The binder covered a largely helical surface of a metal-binding protein from Halobacteria, where a strip of leucine, isoleucine and valine side chains ran between histidines and charged residues. The binder was a nanobody of 124 residues. Nothing here was measured: the structures and the effects on binding were all computed.

Target sequence: MKSQEHIHLHALLFEVRRELEQEGAVPPGAFDTYDEQPVRPTHIHKGKEAHKSGIKLLLKGIRRSIQKHPPPENAPPT

Starting nanobody: QVQLVESGGGLVQAGDSLTLSCAASGRTDNVIVMGWFRQHPGKEREFVASIFLYGGFTYYADSVKGRFTISRDDVKNMVYLQMNSLKPEDTAVYYCAAFDERGLDDSDELYAYWGQGTQVTVSS

The predicted pose of the binder on its target:
Amino acid sequence: MKSQEHIHLHALLFEVRRELEQEGAVPPGAFDTYDEQPVRPTHIHKGKEAHKSGIKLLLKGIRRSIQKHPPPENAPPT
Amino acid sequence: QVQLVESGGGLVQAGDSLTLSCAASGRTDNVIVMGWFRQHPGKEREFVASIFLYGGFTYYADSVKGRFTISRDDVKNMVYLQMNSLKPEDTAVYYCAAFDERGLDDSDELYAYWGQGTQVTVSS
């Protein structure tokens, strides 16, 4: 699998970030380094290393968000 | 260090449903994403669905969105693919794959662990 694995993992992690933001779980600055670089999951012509860099930066921000703001265990039923 | 075993494949008719299972064993502590890929005859493997194991967020290929559902059972270390409204175009070998945190430090494949695959055949 060439860059398609990287694209789809990048897209998954981007969706995780969006959900964490909607829940107010993201500390200030957690995704600044991701936001400073231009590659996004929709850039299907970019290579594996570009998407891998975005994946690393998303995971860094996601870890900071989960460790500081764990999901609420008493959330009402959806 | 991680073993993945798929099961649940078979021969079905168009319009039928089928559930694939993937059992993960071994050192799974650093596995954070599991996914399903499929390989049509004579083609490269293609992405089907993935799940982020913390929180259960999912992502789907457009070709299966609305028809397939990926889910997990944390206690059993199982990931499932519920396939509904199957079409002949879904005929493929389906592979389970796992992404562990160390995959970012390797220069090789992003998903470090793969099962041996299970055949799904959808006849018209």

Numbering ran sequentially along each chain, without an antibody scheme. At the outset, the nanobody's Val33 in CDR1, Phe52 in CDR2 and Phe99 in CDR3 lay over the nonpolar strip, which included the target's Leu9, Leu12, Leu13 and Leu59. Framework residues Phe37 and Phe47 met the target's Glu5 and His8. Each candidate was built from the best design so far, the incumbent, and compared with it.

The first candidate carried I32A+M34T+E101L+R102S, and its predicted hold on the target was looser than the starting design's. In CDR3, Glu101 had formed a salt bridge with target Arg63, whereas Leu101 rested against target Leu59. In CDR1, shortening Ile32 removed its contact with that same leucine. Binder positions 34 and 102 made no lasting contact before or after. The lost charge pair was a plausible cause, though it was not tested alone.

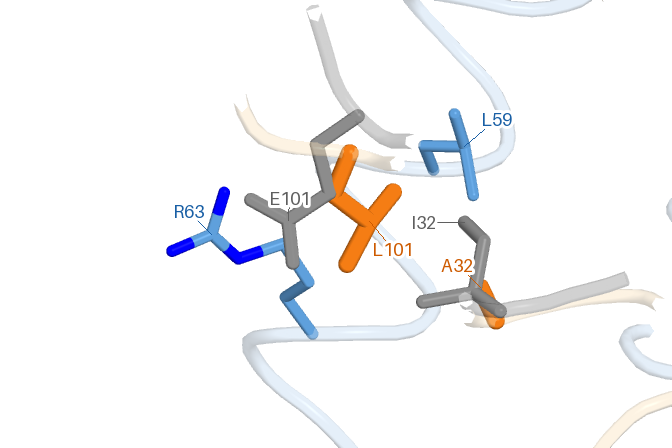
E101L and I32A are shown beside target Leu59 and Arg63, with old side chains gray, new ones orange and target residues blue. In every panel, a dashed line is a polar contact in that particular model; the discussion ignores those that don't recur across predictions.

The binder was next modified by Y59R+L104I, and its predicted affinity rose. In CDR2, Arg59 kept the tyrosine's contacts with target His8, Ala11 and Leu12 and added a hydrogen bond to His8, as befits a long hydrocarbon stem with a polar tip. In CDR3, Ile104 stayed against target Lys52 and Lys56 but gave up Ile55 and the backbone hydrogen bond to Lys56. Binder Asp108 and Leu110 gained backbone hydrogen bonds to target His6 and Glu5. Either substitution could have supplied the benefit, and both were carried forward.

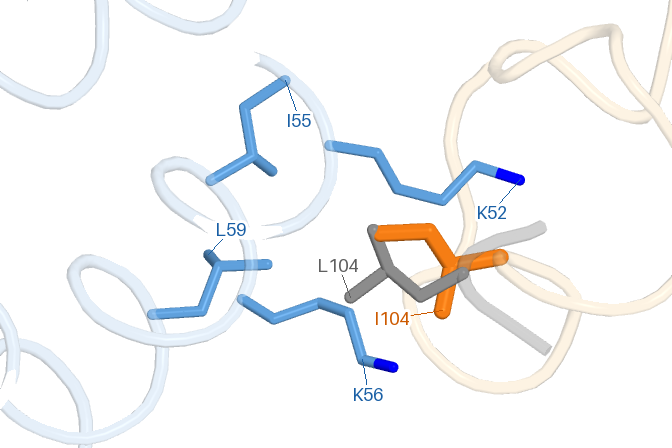
L104I is shown with target Lys52, Ile55, Lys56 and Leu59.

N30Y+S50A was evaluated and was computed to bind more weakly than the new incumbent. Tyr30 in CDR1 reached target His69, where the asparagine had had no steady partner. Position 50 in CDR2 only grazed target Leu12, whether serine or alanine. These contacts did not explain the decline, and the pair was dropped.

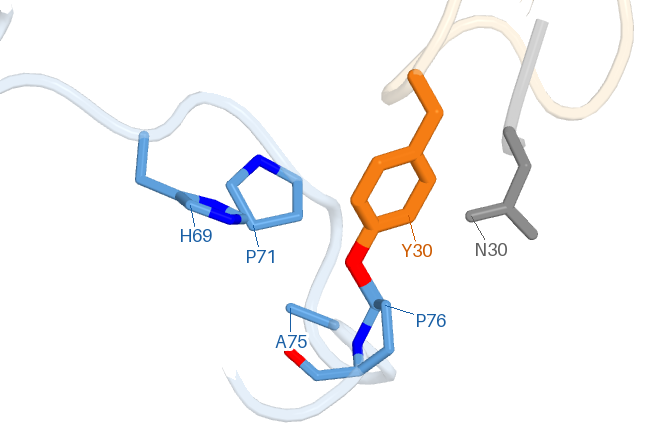
N30Y appears near target His69, Pro71, Ala75 and Pro76.

With F99K+Y111K installed, the nanobody was predicted to be a far inferior binder. Within CDR3, Phe99 had covered target Leu9 and Leu59, while Tyr111 had lain against target Glu5 and made a backbone hydrogen bond to it. The candidate could not be placed reliably, so its contacts were unknown. Burying a lysine among leucines would be costly, which may have contributed.

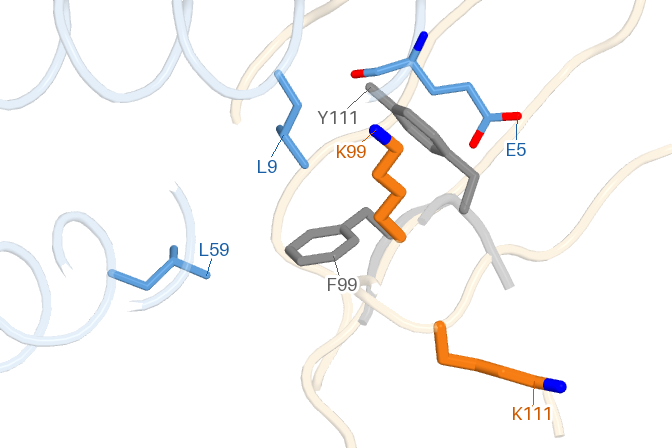
F99K+Y111K is laid onto the incumbent's pose beside target Glu5, Leu9 and Leu59.

Judged against the incumbent, the modelled hold of I51T+Y54R was neither firmer nor looser. In CDR2, position 51 brushed target Leu12 both before and after. Arg54 retained the tyrosine's contact with target Ile66 but not with Pro71 or Pro76, and binder Phe52 slipped off target Leu12. The proline contacts therefore seemed dispensable. The incumbent stayed.

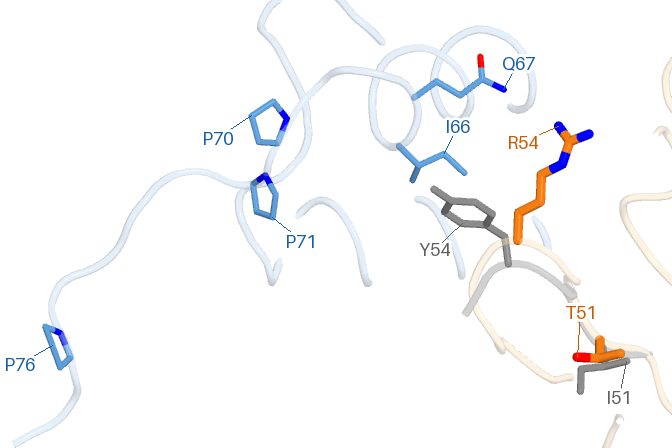
Y54R and I51T are shown with target Ile66, Gln67, Pro70, Pro71 and Pro76.

When F99M+I104Y was introduced, predicted affinity fell steeply. Met99 still reached target Leu9 but no longer spanned across to Leu59. The bulkier Tyr104 kept the backbone hydrogen bond to target Lys52 and leaned on Lys56 and Leu59. Further along CDR3, Asp108 and Leu110 lost their backbone hydrogen bonds to the target, suggesting that the pair had unsettled the loop. Neither substitution was kept.

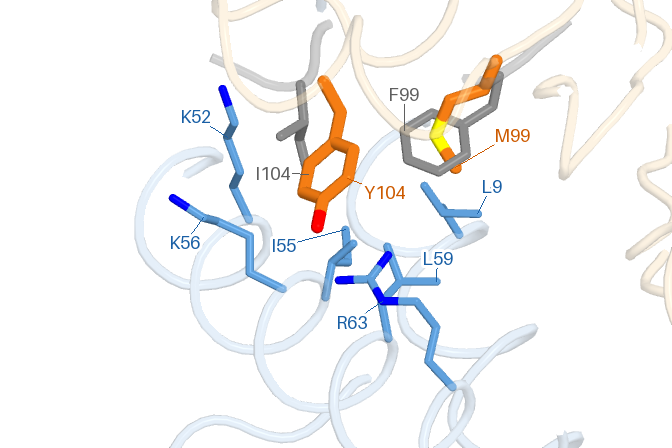
I104Y and F99M appear among target Leu9, Lys52, Ile55, Lys56, Leu59 and Arg63.

The candidate F52I+E101I was computed to bind much more weakly than the incumbent. Binder Phe52 had sat on target Leu12, Leu13 and Val16, and Glu101 had touched target Leu59 while pairing with Arg63. No dependable pose emerged. Isoleucine offers neither a broad ring nor a negative charge, so either loss might have mattered.

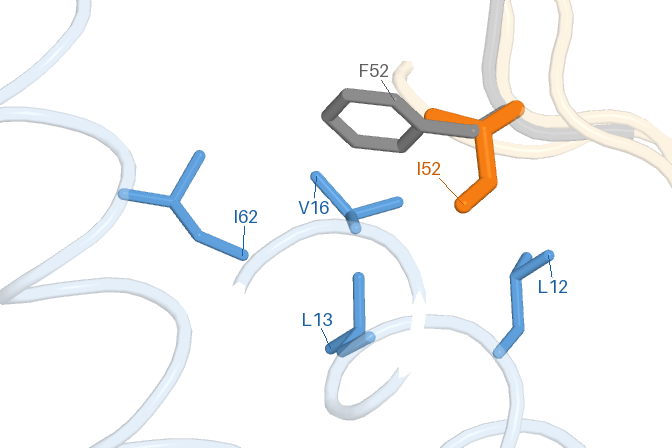
F52I is overlaid on the incumbent's pose with target Leu12, Leu13, Val16 and Ile62.

S50L+D108L made for a far poorer binder in the prediction. Leu50 pressed on target His8, Leu9 and Leu12, where serine had hardly reached. Position 108 exchanged a backbone hydrogen bond with target His6 for one with Lys56. The whole nanobody moved, separating its Arg59 from target His8 and its Phe99 from target Leu59. New nonpolar contacts apparently could not repay the disruption of existing ones.

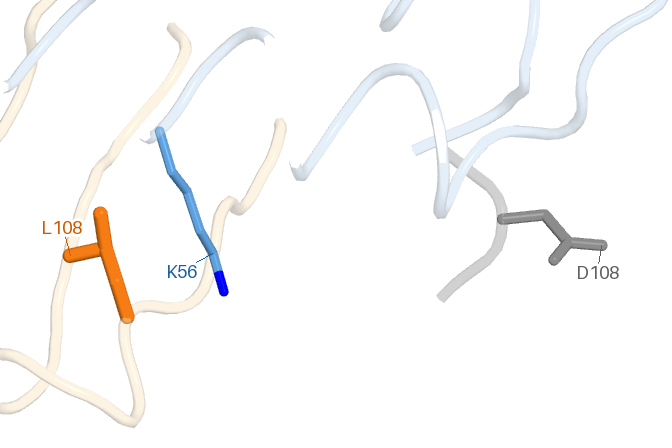
D108L is shown by target Lys56, with the old binder laid onto the new pose.

Beside the incumbent, N30Y+F52L+I104T+Y111E had a much looser predicted grip. Binder Leu52 reached only target Val16, giving up Leu12 and Leu13. Thr104 and Glu111 lost their predecessors' contacts with the target's lysines and Glu5, respectively, and Tyr30 found no stable partner. The pose also shifted. Reduced nonpolar coverage and repulsion between binder Glu111 and target Glu5 were both reasonable suspects, but their effects could not be separated.

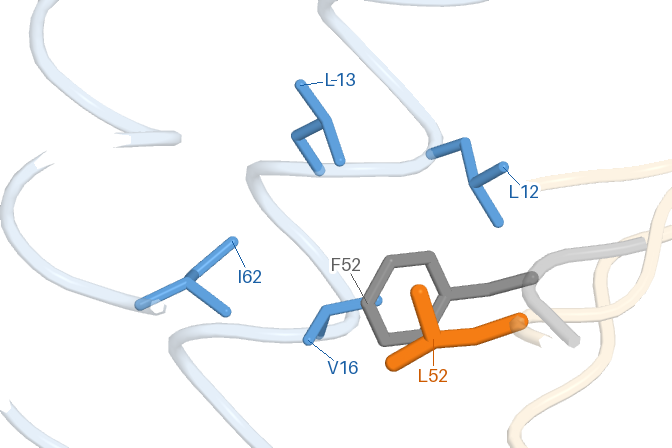
F52L is shown against target Leu12, Leu13, Val16 and Ile62.

Through Y54P+G103L, the binder's computed affinity rose. Pro54 in CDR2 only skimmed target Ile66, whereas the tyrosine had lain against Ile66, Pro71 and Pro76. Position 103 in CDR3 had no steady target contact as glycine or leucine. The contacts thus did not account for the gain. Adding proline and removing glycine both restrict a backbone, so the loops may have been better shaped for binding. This candidate became the incumbent.

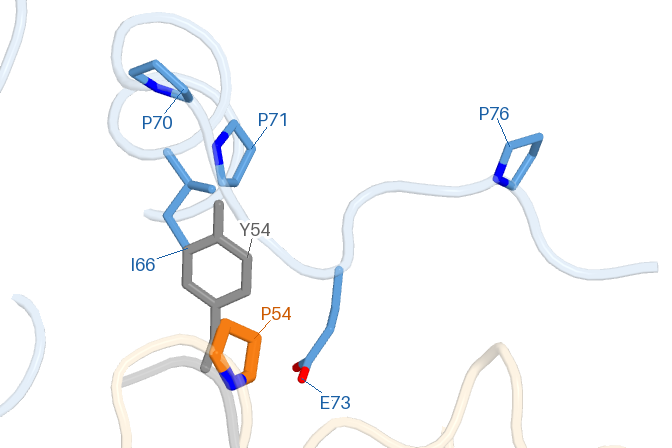
Y54P appears with target Ile66, Pro70, Pro71, Glu73 and Pro76.

V33I+Y111F was evaluated next and was predicted to bind less strongly than that incumbent. Ile33 in CDR1 added target Leu13 to the valine's contacts with Leu9 and Leu12. Phe111, however, lost the tyrosine's packing and backbone hydrogen bond with target Glu5, and binder Leu110 and Trp114 also parted from that glutamate. The tyrosine's hydroxyl may have helped organize this region, although crowding by Ile33 could not be excluded.

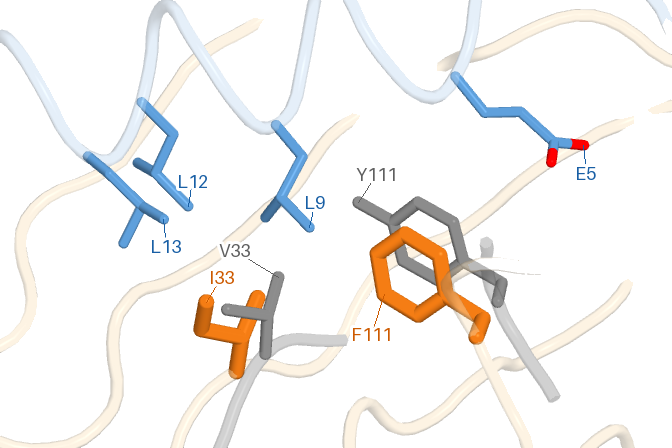
V33I+Y111F is shown with target Glu5, Leu9, Leu12 and Leu13.

With R27F+D29N in place, the nanobody was expected to be a roughly equivalent binder. Both CDR1 positions lay at the margin of the interface. Position 27 never engaged the target steadily, and position 29 traded a faint touch on target Pro77 for one on Arg63. Such peripheral contacts fitted a neutral result, and the incumbent was retained.

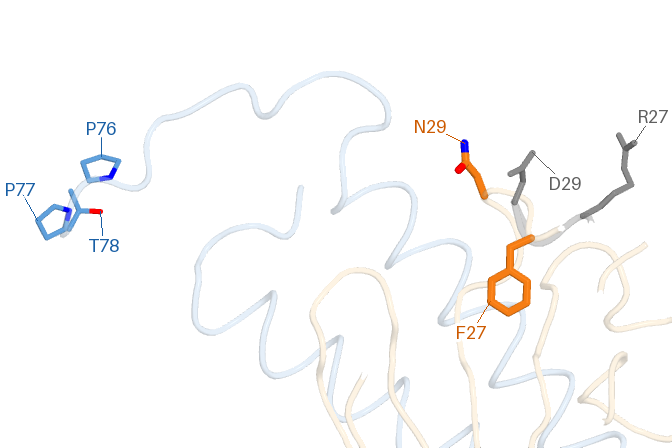
D29N and R27F appear near target Pro76, Pro77 and Thr78.

The modelled hold of F52R+E109R was far looser than the incumbent's. Binder Phe52 had by now been nestled among target Leu12, Leu13, Val16, Ile62 and Ile66, a poor environment for a charged group. In CDR3, Glu109 had sat near the like charge of target Glu5, so reversing it might have looked helpful. The candidate had no trustworthy pose, however, and the cost of burying Arg52 probably outweighed any such relief.

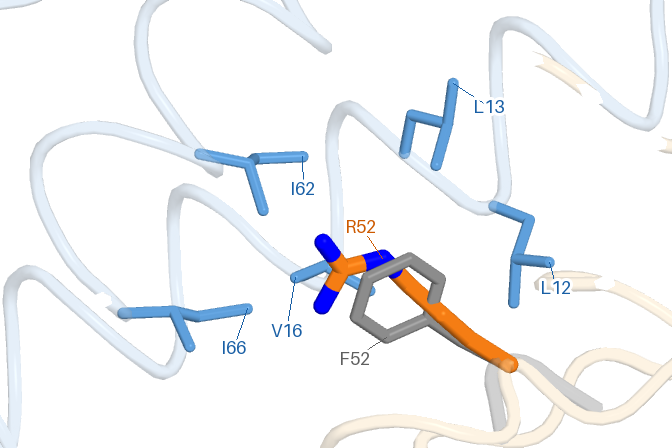
F52R is laid onto the incumbent's pose among target Leu12, Leu13, Val16, Ile62 and Ile66.

The binder was then altered by L53W+F99L, and its predicted affinity fell. Position 53 in CDR2 had no lasting target contact with either side chain. Leu99, like methionine before it, kept target Leu9 but lost Leu59, and binder Ile104 no longer rested on target Lys52 and Lys56. This again suggested that the phenyl ring bridged the two leucines better than an aliphatic chain could.

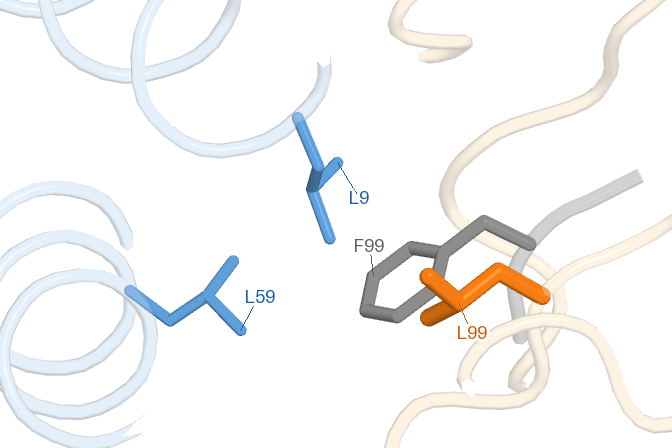
F99L is shown with target Leu9 and Leu59.

On evaluation, M34T+R102S+D106L+D108E was computed to bind more strongly than the incumbent. None of the new residues, in CDR1 or CDR3, contacted the target steadily, and of the old ones only Asp108 had brushed target His6 and Lys48. Binder Leu110 and Tyr111 even lost backbone hydrogen bonds to target Glu5, so the contacts left the gain unexplained. All four substitutions were carried forward. Because M34T and R102S had also appeared in the first candidate, its decline more likely came from I32A or E101L.

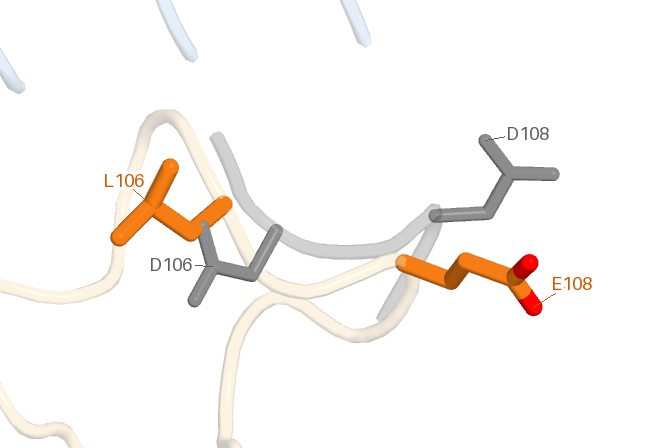
D108E and D106L are shown with no target residue near enough to draw.

With S50R+I51V installed, the prediction was for a far inferior binder. In CDR2, Arg50 bore on target Leu12, which serine had only grazed, while Val51 lost the isoleucine's slight touch there. The nanobody shifted: its Phe47 lost a backbone hydrogen bond to target Gln4, and its Arg59 lost the hydrogen bond to target His8 and contact with Ala11. As with leucine earlier, a large residue at position 50 seemed to push its neighbors out of place.

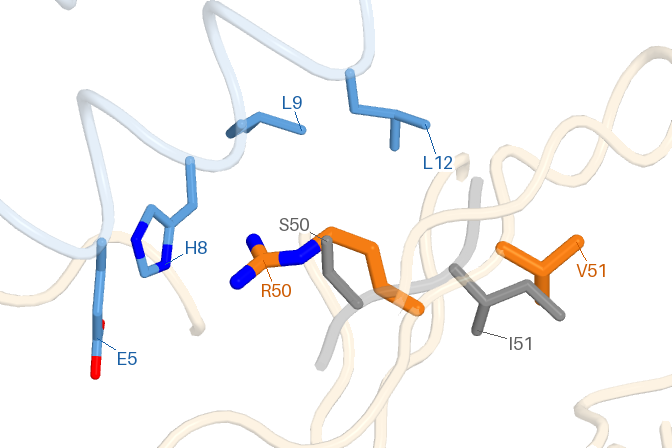
S50R+I51V appears beside target Glu5, His8, Leu9 and Leu12.

Judged against the incumbent, F57L+F99D+E109I+L110F had a much looser computed hold. In CDR2, Phe57 had covered target Val16 and Glu19. In CDR3, Phe99 had bridged target Leu9 and Leu59, Glu109 had paired with target Lys2, and Leu110 had fitted against target Glu5, His6, Leu9 and Ile55. The candidate could not be positioned with confidence. An aspartate facing leucines was a likely liability, but any of the substitutions could have contributed, and none was kept.

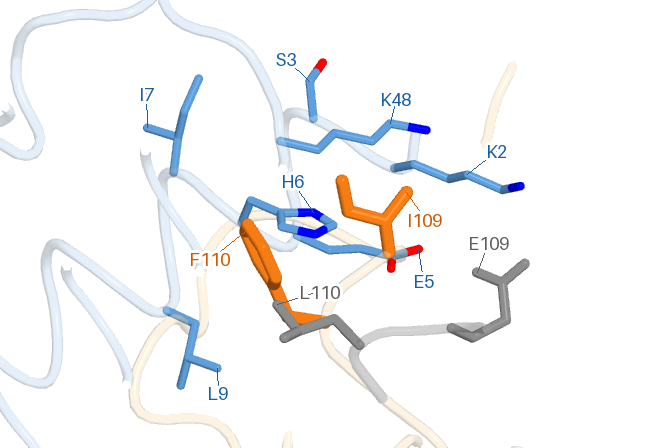
E109I and L110F are overlaid on the incumbent's pose near target residues including Lys2, Glu5, His6 and Leu9.

The best design overall combined Y59R+L104I, Y54P+G103L and M34T+R102S+D106L+D108E. It was predicted to bind far better than the starting nanobody, and its interface was modelled with confidence.

Final nanobody: QVQLVESGGGLVQAGDSLTLSCAASGRTDNVIVTGWFRQHPGKEREFVASIFLPGGFTRYADSVKGRFTISRDDVKNMVYLQMNSLKPEDTAVYYCAAFDESLIDLSEELYAYWGQGTQVTVSS

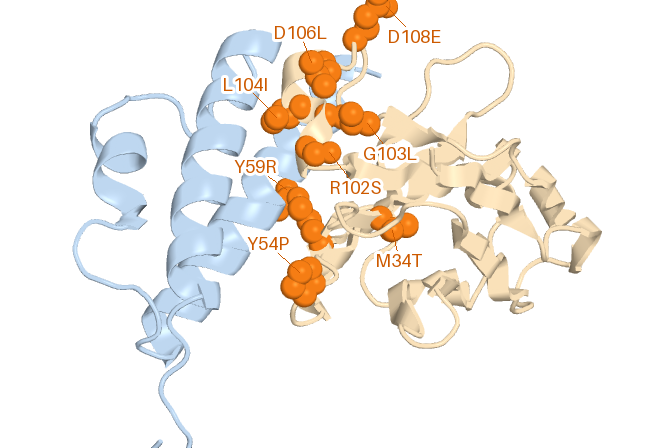
The whole final complex is shown with the target pale blue, the binder pale orange and side chains that differ from the start as orange spheres.

For this target, the predictions favored aromatic cover over the nonpolar strip: binder Phe52 on target Leu12, Leu13, Val16, Ile62 and Ile66, and binder Phe99 across target Leu9 and Leu59, supported by the nanobody's Val33, Phe57 and Leu110. Around that core, they favored an arginine at binder position 59, which in the final model hydrogen bonded to target His8 and paired with Glu15, an isoleucine at 104 against target Lys52 and Lys56, and a tyrosine at 111 against target Glu5. The binder's acidic Glu101, Asp105 and Glu109 met the target's Arg63, Lys56 and Lys2, respectively.

The predictions disfavored candidates with charged or aliphatic replacements for binder Phe52 or Phe99, with Glu101 or Tyr111 removed, or with Ser50 replaced, especially by something bulky. Since substitutions always came in groups, these preferences remained inferences. Room for predicted improvement lay at the rim and in loop positions with little direct contact, in designs that left the aromatic core and its pose intact.